# Side-chain replacements in a nanobody against a DUF4087 protein

The target was a DUF4087 domain-containing protein from Alphaproteobacteria.

Target sequence: MPGLSILFFLLASPLETRCGWLDNPSPANWWLTDRDGEWVLMLQGAHDRNGFIDAPWDTGAGDWVETNGSYGYGCGCFIGSVDPATGWATSVIRVQPLPLAQCRQDPALPPR

Starting nanobody sequence: EVQLVESGGGLVQAGGSLRLSCVASGINSDLNFMAWYRQPPGNERDWVATIIKPLTTYADSVKGRFTVSRDNAKNTLYLQMNSLEPEDTATYYCWDLKRNIWGQGTLVTVSS

A model of the two together, with the target as the first chain:
């Protein structure tokens, strides 16, 4: 009995931490840019099925660059999972803001 | 520098159709993170549609009547507007979400 049940539990993408540029240039549009590309966290008008809306954000020293009123970008990580075929985060467990220097000093990221 | 130029607006009777174009020019332009907004006379800009990667979402008021598409060879984003209503009268703008760049707008007038 135990061996047959294991095959049906391998459905979820593994949890990982992805770090890079955290973009919110307009209401309800969020993505993270890391060395692999852009991962959509939230899209205006789409239902949130990945937990991003309710995910806790660590408090602390996240910096923010305003490019459109209070909207703009910062540096950060999210803990969750992604679907590489769609470019979407499939789960978001937590967001961790970081100082801008951490992204600016990362040669794998586009410069900002 | 990315520039966006909308065109295709005009006067149309209720029930009619128009196709708006948004031509992007400049180094490294892409159309993967774009939106359409509209500003009715005397009002604020309202969200119409967003395209992020392959997904497109629409405001409830236009869903089923408006369709976003793009032609990467022409670096052009389209808004096909069908079954137009007088409430669709507005200046329509395209917006590059990654670069925070707006087009100049194109006026659509729907008469009854």
């Amino acid at each position: 009995m135990p061996g047959l049940s294991i095959l049906f539990f391998l459905l979820a993408s593994p949890l990982e931490t992805r770090c890079g540029w955290l973009d919110n240039p307009s209401p309800a549009n969020w993505w993270l840019t890391d060395r692999d590309g852009e991962w959509v966290l939230m899209l205006q008008g789409a239902h949130d099925r990945n937990g991003f809306i309710d995910a806790p954000w660590d408090t602390g020293a996240g910096d923010w660059v305003e490019t459109n009123g209070s909207y703009g970008y910062g540096c950060g990580c999210f803990i969750g999972s992604v679907d590489p075929a769609t470019g979407w985060a499939t789960s978001v467990i937590r967001v961790q803001p970081l100082p801008l220097a951490q992204c600016r000093q990362d040669p794998a990221l586009p410069p900002r | 520098e990315v520039q966006l130029v909308e065109s295709g607006g005009g006067l149309v009777q209720a029930g009619g159709s128009l196709r708006l174009s948004c031509v992007a020019s400049g180094i490294n332009s892409d159309l993967n993170f774009m939106a359409w907004y509209r500003q009715p006379p005397g009002n604020e800009r309202d969200w119409v549609a967003t395209i992020i990667k392959p997904l497109t979402t629409y405001a409830d008021s236009v869903k089923g009547r408006f369709t976003v598409s793009r032609d990467n060879a022409k670096n052009t984003l389209y808004l096909q507007m069908n079954s137009l209503e007088p409430e669709d009268t507005a200046t329509y703008y395209c917006w590059d979400l990654k670069r925070n760049i707006w087009g100049q707008g194109t006026l659509v007038t729907v008469s009854s």

All structures and effects described here came from computation, and none was measured in the laboratory.

## L55I

The replacement L55I, in the binder's CDR2, was predicted to be tolerated, with no real change from the starting design. Isoleucine kept the size and hydrophobicity of leucine while moving the branch closer to the backbone. Neither version could be placed reliably on the target, and the starting design remained the running best.

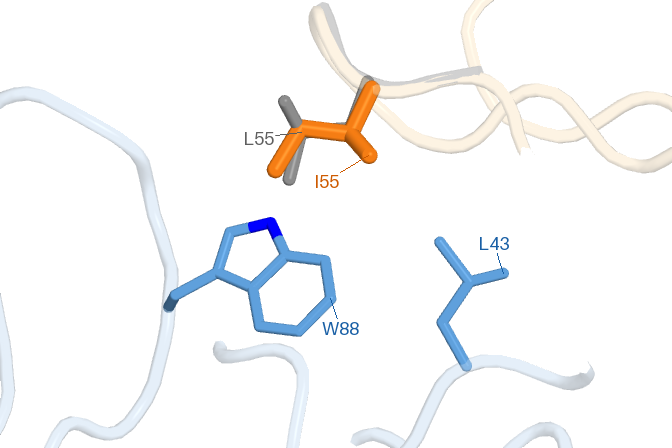
L55I is shown with target L43 and W88, with the old side chain in gray, the new one in orange and the target's residues in blue. Here and below, any dashes link polar atoms that lie close in one sampled model; the text goes by what most predictions agree on, which may be fewer bonds.

## L55M

With L55M at the same CDR2 position, predicted affinity was essentially unchanged. The flexible methionine lay against target L43 and W88, a reasonable setting for a nonpolar side chain. These contacts brought no clear advantage over the starting design, so leucine stayed.

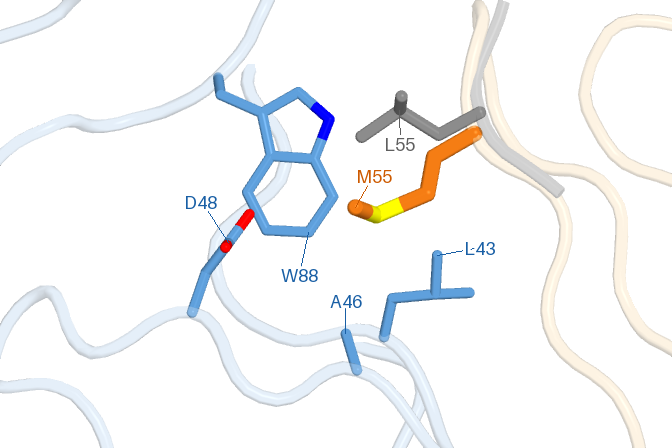
L55M is shown with target L43, A46, D48 and W88.

## F33L

The CDR1 mutant F33L came out behind the starting design and was dropped. It exchanged a flat aromatic ring for a smaller, branched side chain. Both designs had uncertain positions on the target, so no particular contact could explain the loss.

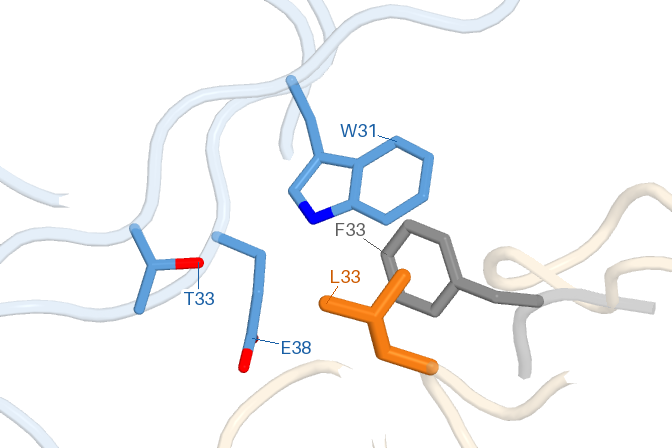
F33L appears beside target W31, T33 and E38.

## N28T+L55I

Combining N28T in CDR1 with L55I in CDR2 left the prediction about level with the starting design. Binder T28 made no consistent contact, while I55 rested on target L43 and W88, the same hydrophobic pair that methionine had reached. Neither replacement was carried forward.

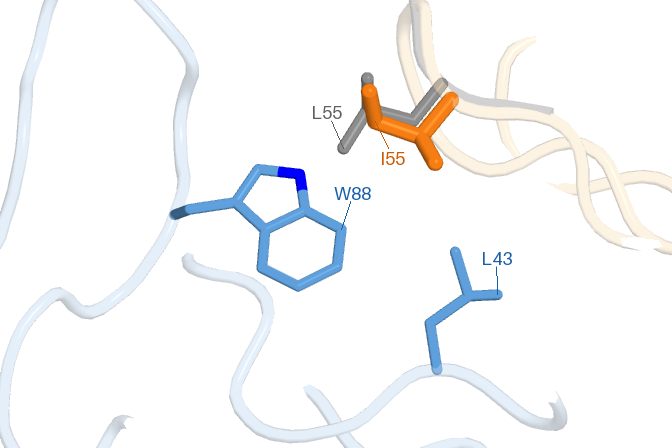
The L55I replacement of this mutant is drawn with target L43 and W88.

## F33Y+L97Y

Together, F33Y in CDR1 and L97Y in CDR3 were predicted to impair binding relative to the starting design. One added a hydroxyl to an existing ring, and the other put a bulky aromatic group in place of leucine. The model gave no dependable arrangement from which to assign the cost, and both were discarded.

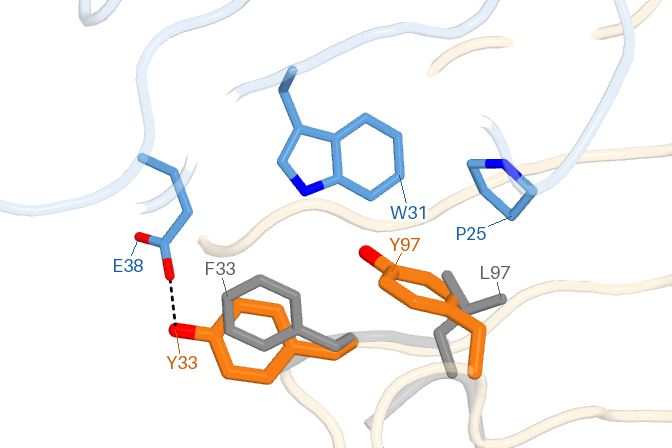
F33Y+L97Y is shown with target P25, W31 and E38, with the old binder laid onto the new pose.

## I52N+K98F

A mutant carrying I52N in CDR2 and K98F in CDR3 was less likely to bind, by the model, than the starting design. It made a hydrophobic position polar and a charged position aromatic. Its placement was too uncertain to show which change mattered, and the running best stayed the same.

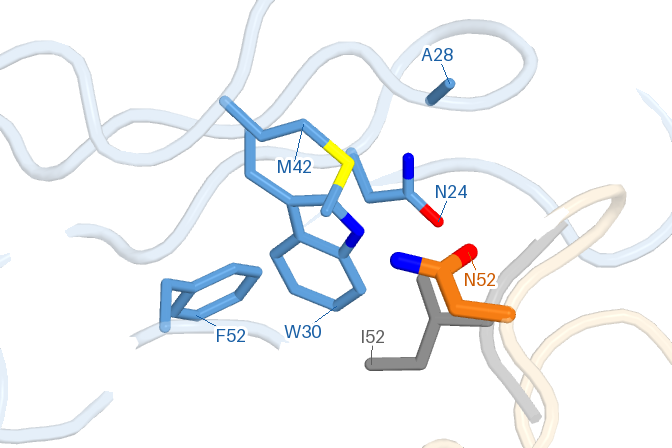
I52N is shown with target N24, A28, W30, M42 and F52, with the old binder laid onto the new pose.

## P54A

P54A, in CDR2, was predicted to be advantageous and became the running best. The binder now took up a well-defined position, although A54 itself had no persistent contact with the target. Direct contacts therefore did not explain the gain. Proline restricts the backbone, so removing it may have let the loop present its neighboring side chains more favorably.

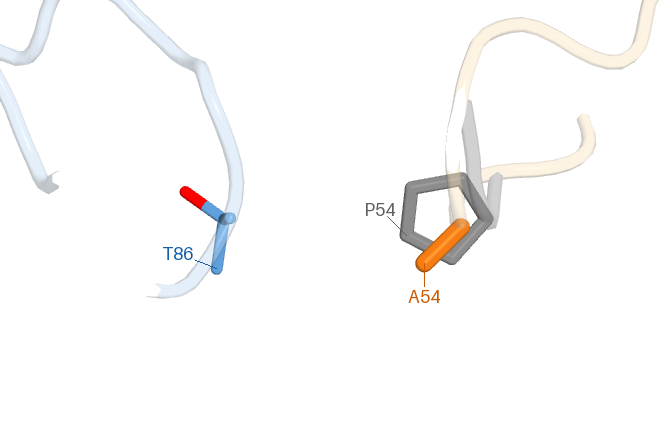
P54A is drawn with target T86.

## F33L on the P54A background

When F33L was made in CDR1 of the new running best, predicted affinity was much lower. Binder F33 had rested against target W31 and E38, and with leucine the complex lost its defined arrangement. This replacement had now fallen behind on two backgrounds, suggesting that the broad ring offered a surface leucine could not match. F33 was retained.

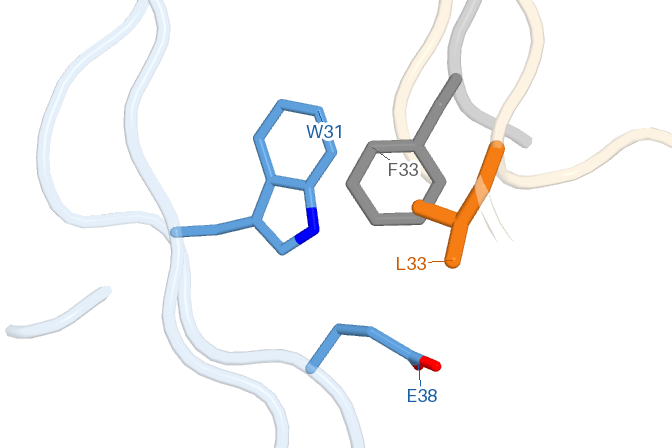
F33L is shown beside target W31 and E38.

## L97V

Shortening a CDR3 side chain through L97V was predicted to be severely damaging. Binder L97 had only grazed target P25, S26, N29 and W31, yet the valine mutant could not be positioned with confidence. Leucine's reach may have mattered, or valine's branching next to the backbone may have disturbed the loop. Light contact did not make this position free to change, and leucine stayed.

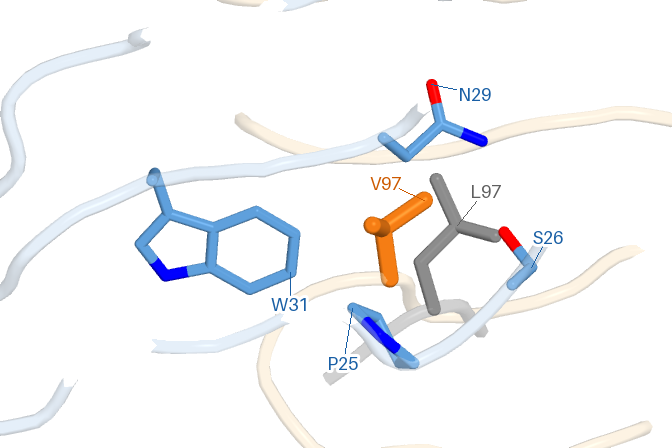
L97V appears with target P25, S26, N29 and W31.

## F33W+T57R

The pairing of F33W in CDR1 and T57R in CDR2 came out far behind the running best. Binder F33 had met target W31 and E38, while T57 had nestled against target L43, G45 and A46 and hydrogen-bonded to the backbone of Q44. No reliable binding mode remained. Either larger side chain could have crowded its site, but their effects were not separated, and neither was kept.

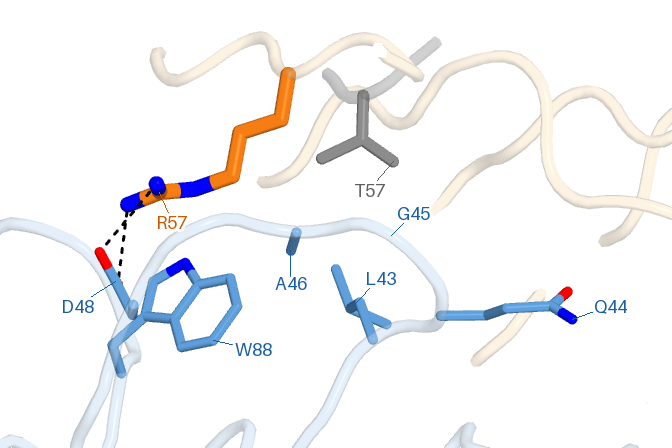
T57R is shown with target L43, Q44, G45, A46, D48 and W88.

## T57I+L97F

T57I in CDR2, joined by L97F in CDR3, was predicted to impair binding greatly. Isoleucine lacked the threonine hydroxyl that probably supplied the hydrogen bond to the backbone of target Q44. Phenylalanine added bulk where leucine had lightly met the target around S26 and W31. Either could explain why the mutant had no settled placement, and the P54A design remained the running best.

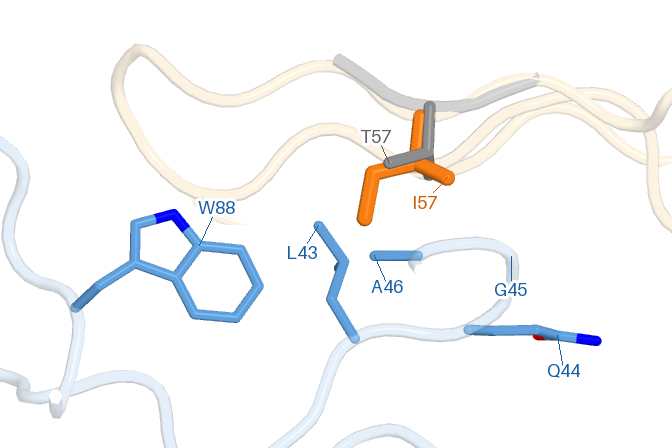
T57I is drawn with target L43, Q44, G45, A46 and W88, with the mutant laid onto the earlier design's pose.

## I52E

By the model, the CDR2 mutant I52E was far less likely to bind, and it was set aside. Binder I52 had made a hydrophobic contact with target L43, whereas the glutamate version had no trustworthy fit. A plausible reason was the cost of stripping water from a carboxylate beside a nonpolar surface.

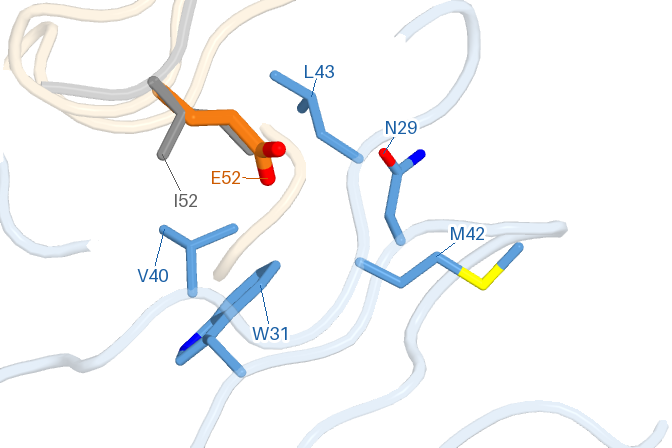
I52E is drawn with target N29, W31, V40, M42 and L43, with the mutant laid onto the earlier design's pose.

## W95F

Predicted affinity was much higher with W95F in CDR3, which joined P54A in the running best. Binder W95 had pressed against target S26, while the smaller phenylalanine only brushed S26, N29 and Q44.

The binder also shifted on the target. Its framework residue Y37 gained contact with target Q44 and a hydrogen bond to that residue's backbone, and framework W47 moved from target Q44 to L43. Meanwhile, binder F33 lost contact with target E38, and binder I52 left target L43. The benefit seemed to be indirect, with the smaller ring allowing the framework to sit better against this target loop.

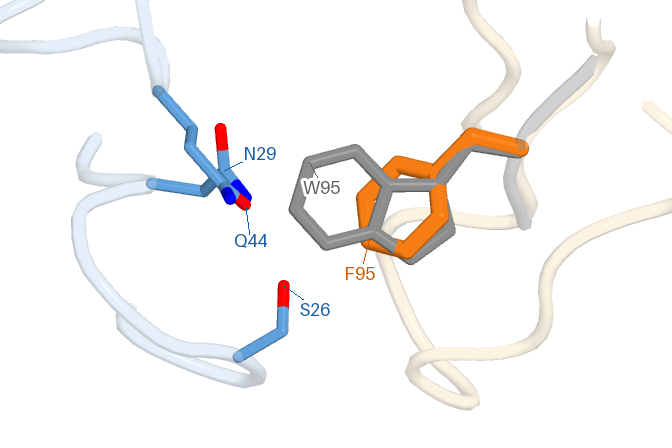
W95F is shown with target S26, N29 and Q44, with the old binder laid onto the new pose.

## K53R+N100D

The mutant with K53R in CDR2 and N100D in CDR3 came out ahead, and both replacements entered the running best. Binder R53 preserved lysine's packing and salt bridge with target E38 and added a hydrogen bond to target T33, in keeping with arginine's several donor groups. Binder D100 stayed against target S26 and gained a hydrogen bond to target N68. Each added a polar contact while keeping the old partner, so either or both could have contributed.

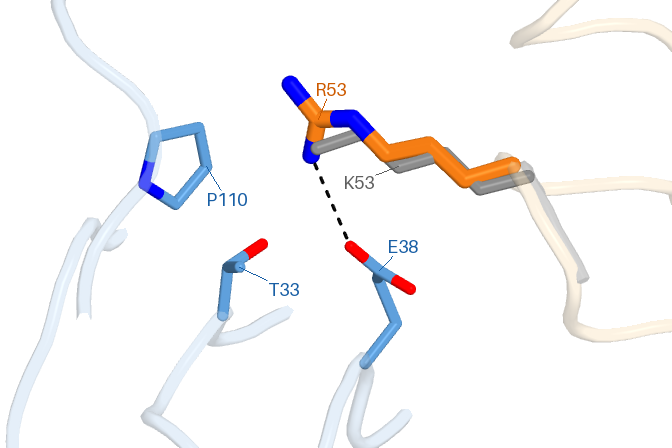
K53R appears with target T33, E38 and P110.

## F95W

Restoring the CDR3 tryptophan through F95W was predicted to be damaging. Binder F95 had just skimmed target S26 and N29, whereas W95 lay firmly against S26, P27, N29 and Q44. Elsewhere, binder W47 lost target L43, binder L97 lost target N29, and binder R53 lost its hydrogen bond to target T33. Closer packing at one position apparently came at the expense of the wider interface, so F95 was kept.

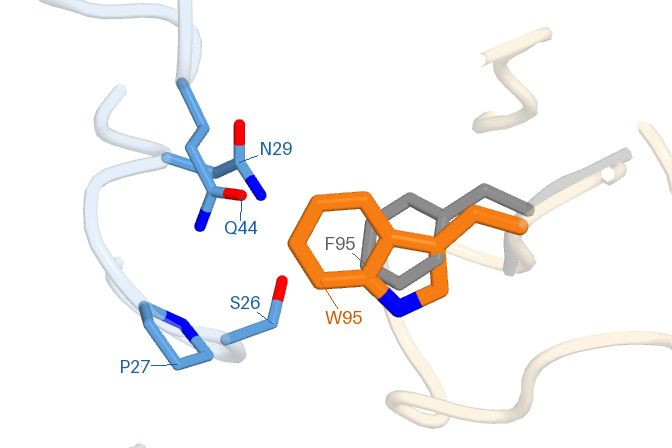
F95W is shown with target S26, P27, N29 and Q44.

## I52N

Made alone in CDR2 of the running best, I52N gave much lower predicted affinity and was rejected. Binder I52 had by now settled against target W31 and E38, and asparagine left the complex poorly defined. Together with I52E, this suggested that the position needed a nonpolar side chain, since even an uncharged polar group was costly.

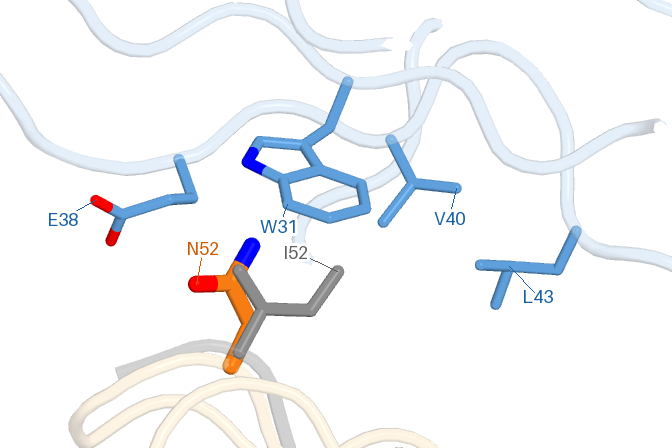
I52N is drawn with target W31, E38, V40 and L43, with the mutant laid onto the earlier design's pose.

## I52M

I52M, at the same CDR2 position, was predicted to be tolerated. Methionine maintained the contacts with target W31 and E38, supporting the idea that hydrophobic character mattered more than exact shape. Binder F33 gained contact with target E38 and binder K98 with target W31, but the hydrogen bond from binder R53 to target T33 disappeared. With no net gain, the running best kept isoleucine.

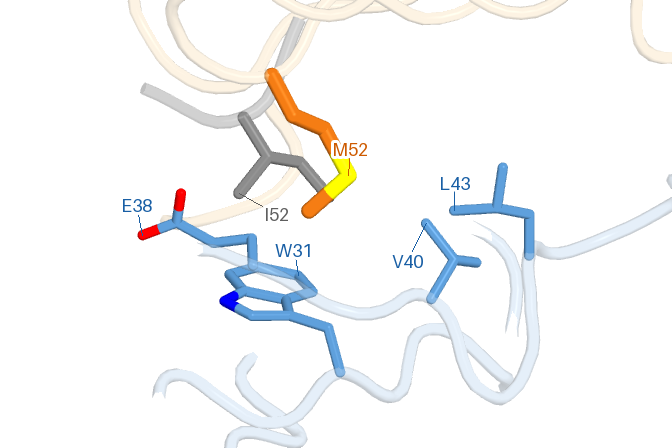
I52M appears with target W31, E38, V40 and L43.

## L55R+T57V

The CDR2 double mutant L55R+T57V came out about even with the running best. Binder L55 had lain against target E38 and G87. Arginine kept those contacts, reached target W39 and hydrogen-bonded to the backbones of target E38 and P84. Valine exchanged threonine's hydrogen bond to target W88 for nonpolar contact with the same residue, and binder R53 lost its bond to target T33. Gains and losses may have cancelled, and the pair was not adopted.

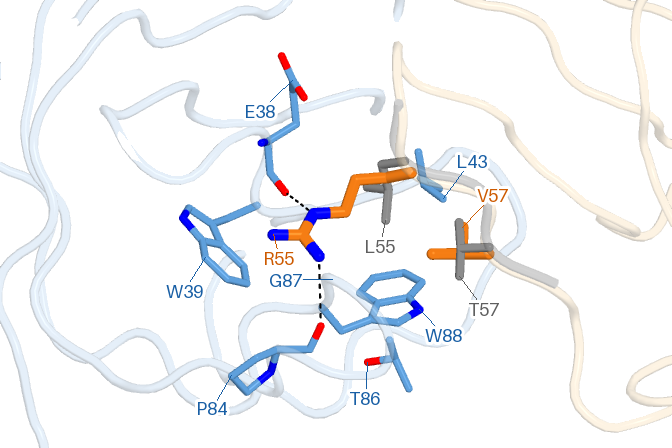
L55R+T57V is shown with target E38, W39, L43, P84, T86, G87 and W88.

## The resulting design

The best design overall was K53R+P54A+W95F+N100D. Its predicted affinity was far higher than that of the starting nanobody, and its interface was modelled with confidence.

Final sequence: EVQLVESGGGLVQAGGSLRLSCVASGINSDLNFMAWYRQPPGNERDWVATIIRALTTYADSVKGRFTVSRDNAKNTLYLQMNSLEPEDTATYYCFDLKRDIWGQGTLVTVSS

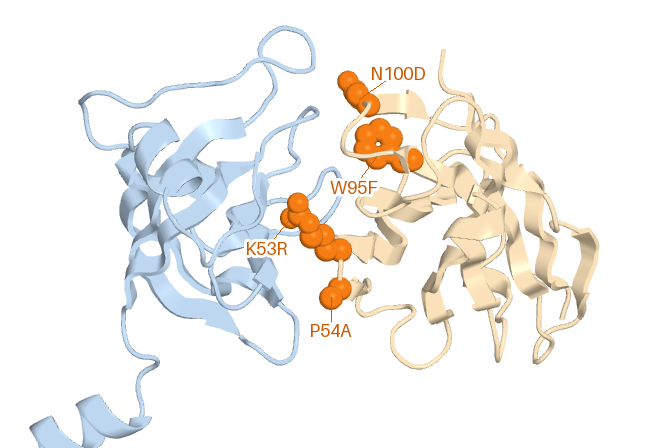
The whole final complex is shown with the target in pale blue, the binder in pale orange and the side chains that differ from the start as orange spheres.

## What the predictions favored against this target

The predictions favored hydrophobic cover around target W31, supplied by binder F33, I52 and L97. Phenylalanine was preferred to leucine at 33, isoleucine or methionine suited 52, and leucine was preferred to valine at 97. The target loop from L43 to A46 formed another contact area, met by binder W47 and T50 and by the hydrogen bond from binder Y37 to the backbone of target Q44. Phenylalanine at binder position 95 and alanine at 54 appeared to help indirectly, by letting other residues fit.

Polar contacts completed the modelled interface. Binder R53, facing target E38 and T33, and binder D100, facing target S26 and N68, were favored as a pair. Binder position 55 was permissive, accepting isoleucine or methionine in the starting design and later arginine alongside T57V. At binder position 57, the small side chains of threonine and valine could each meet target W88.

The predictions argued against a binder with asparagine or glutamate at 52, proline at 54, tryptophan at 95, or the smaller side chains tried at 33 and 97. Larger residues at 33, 57 and 97 also fell behind, but only in double mutants, so their individual costs remained uncertain.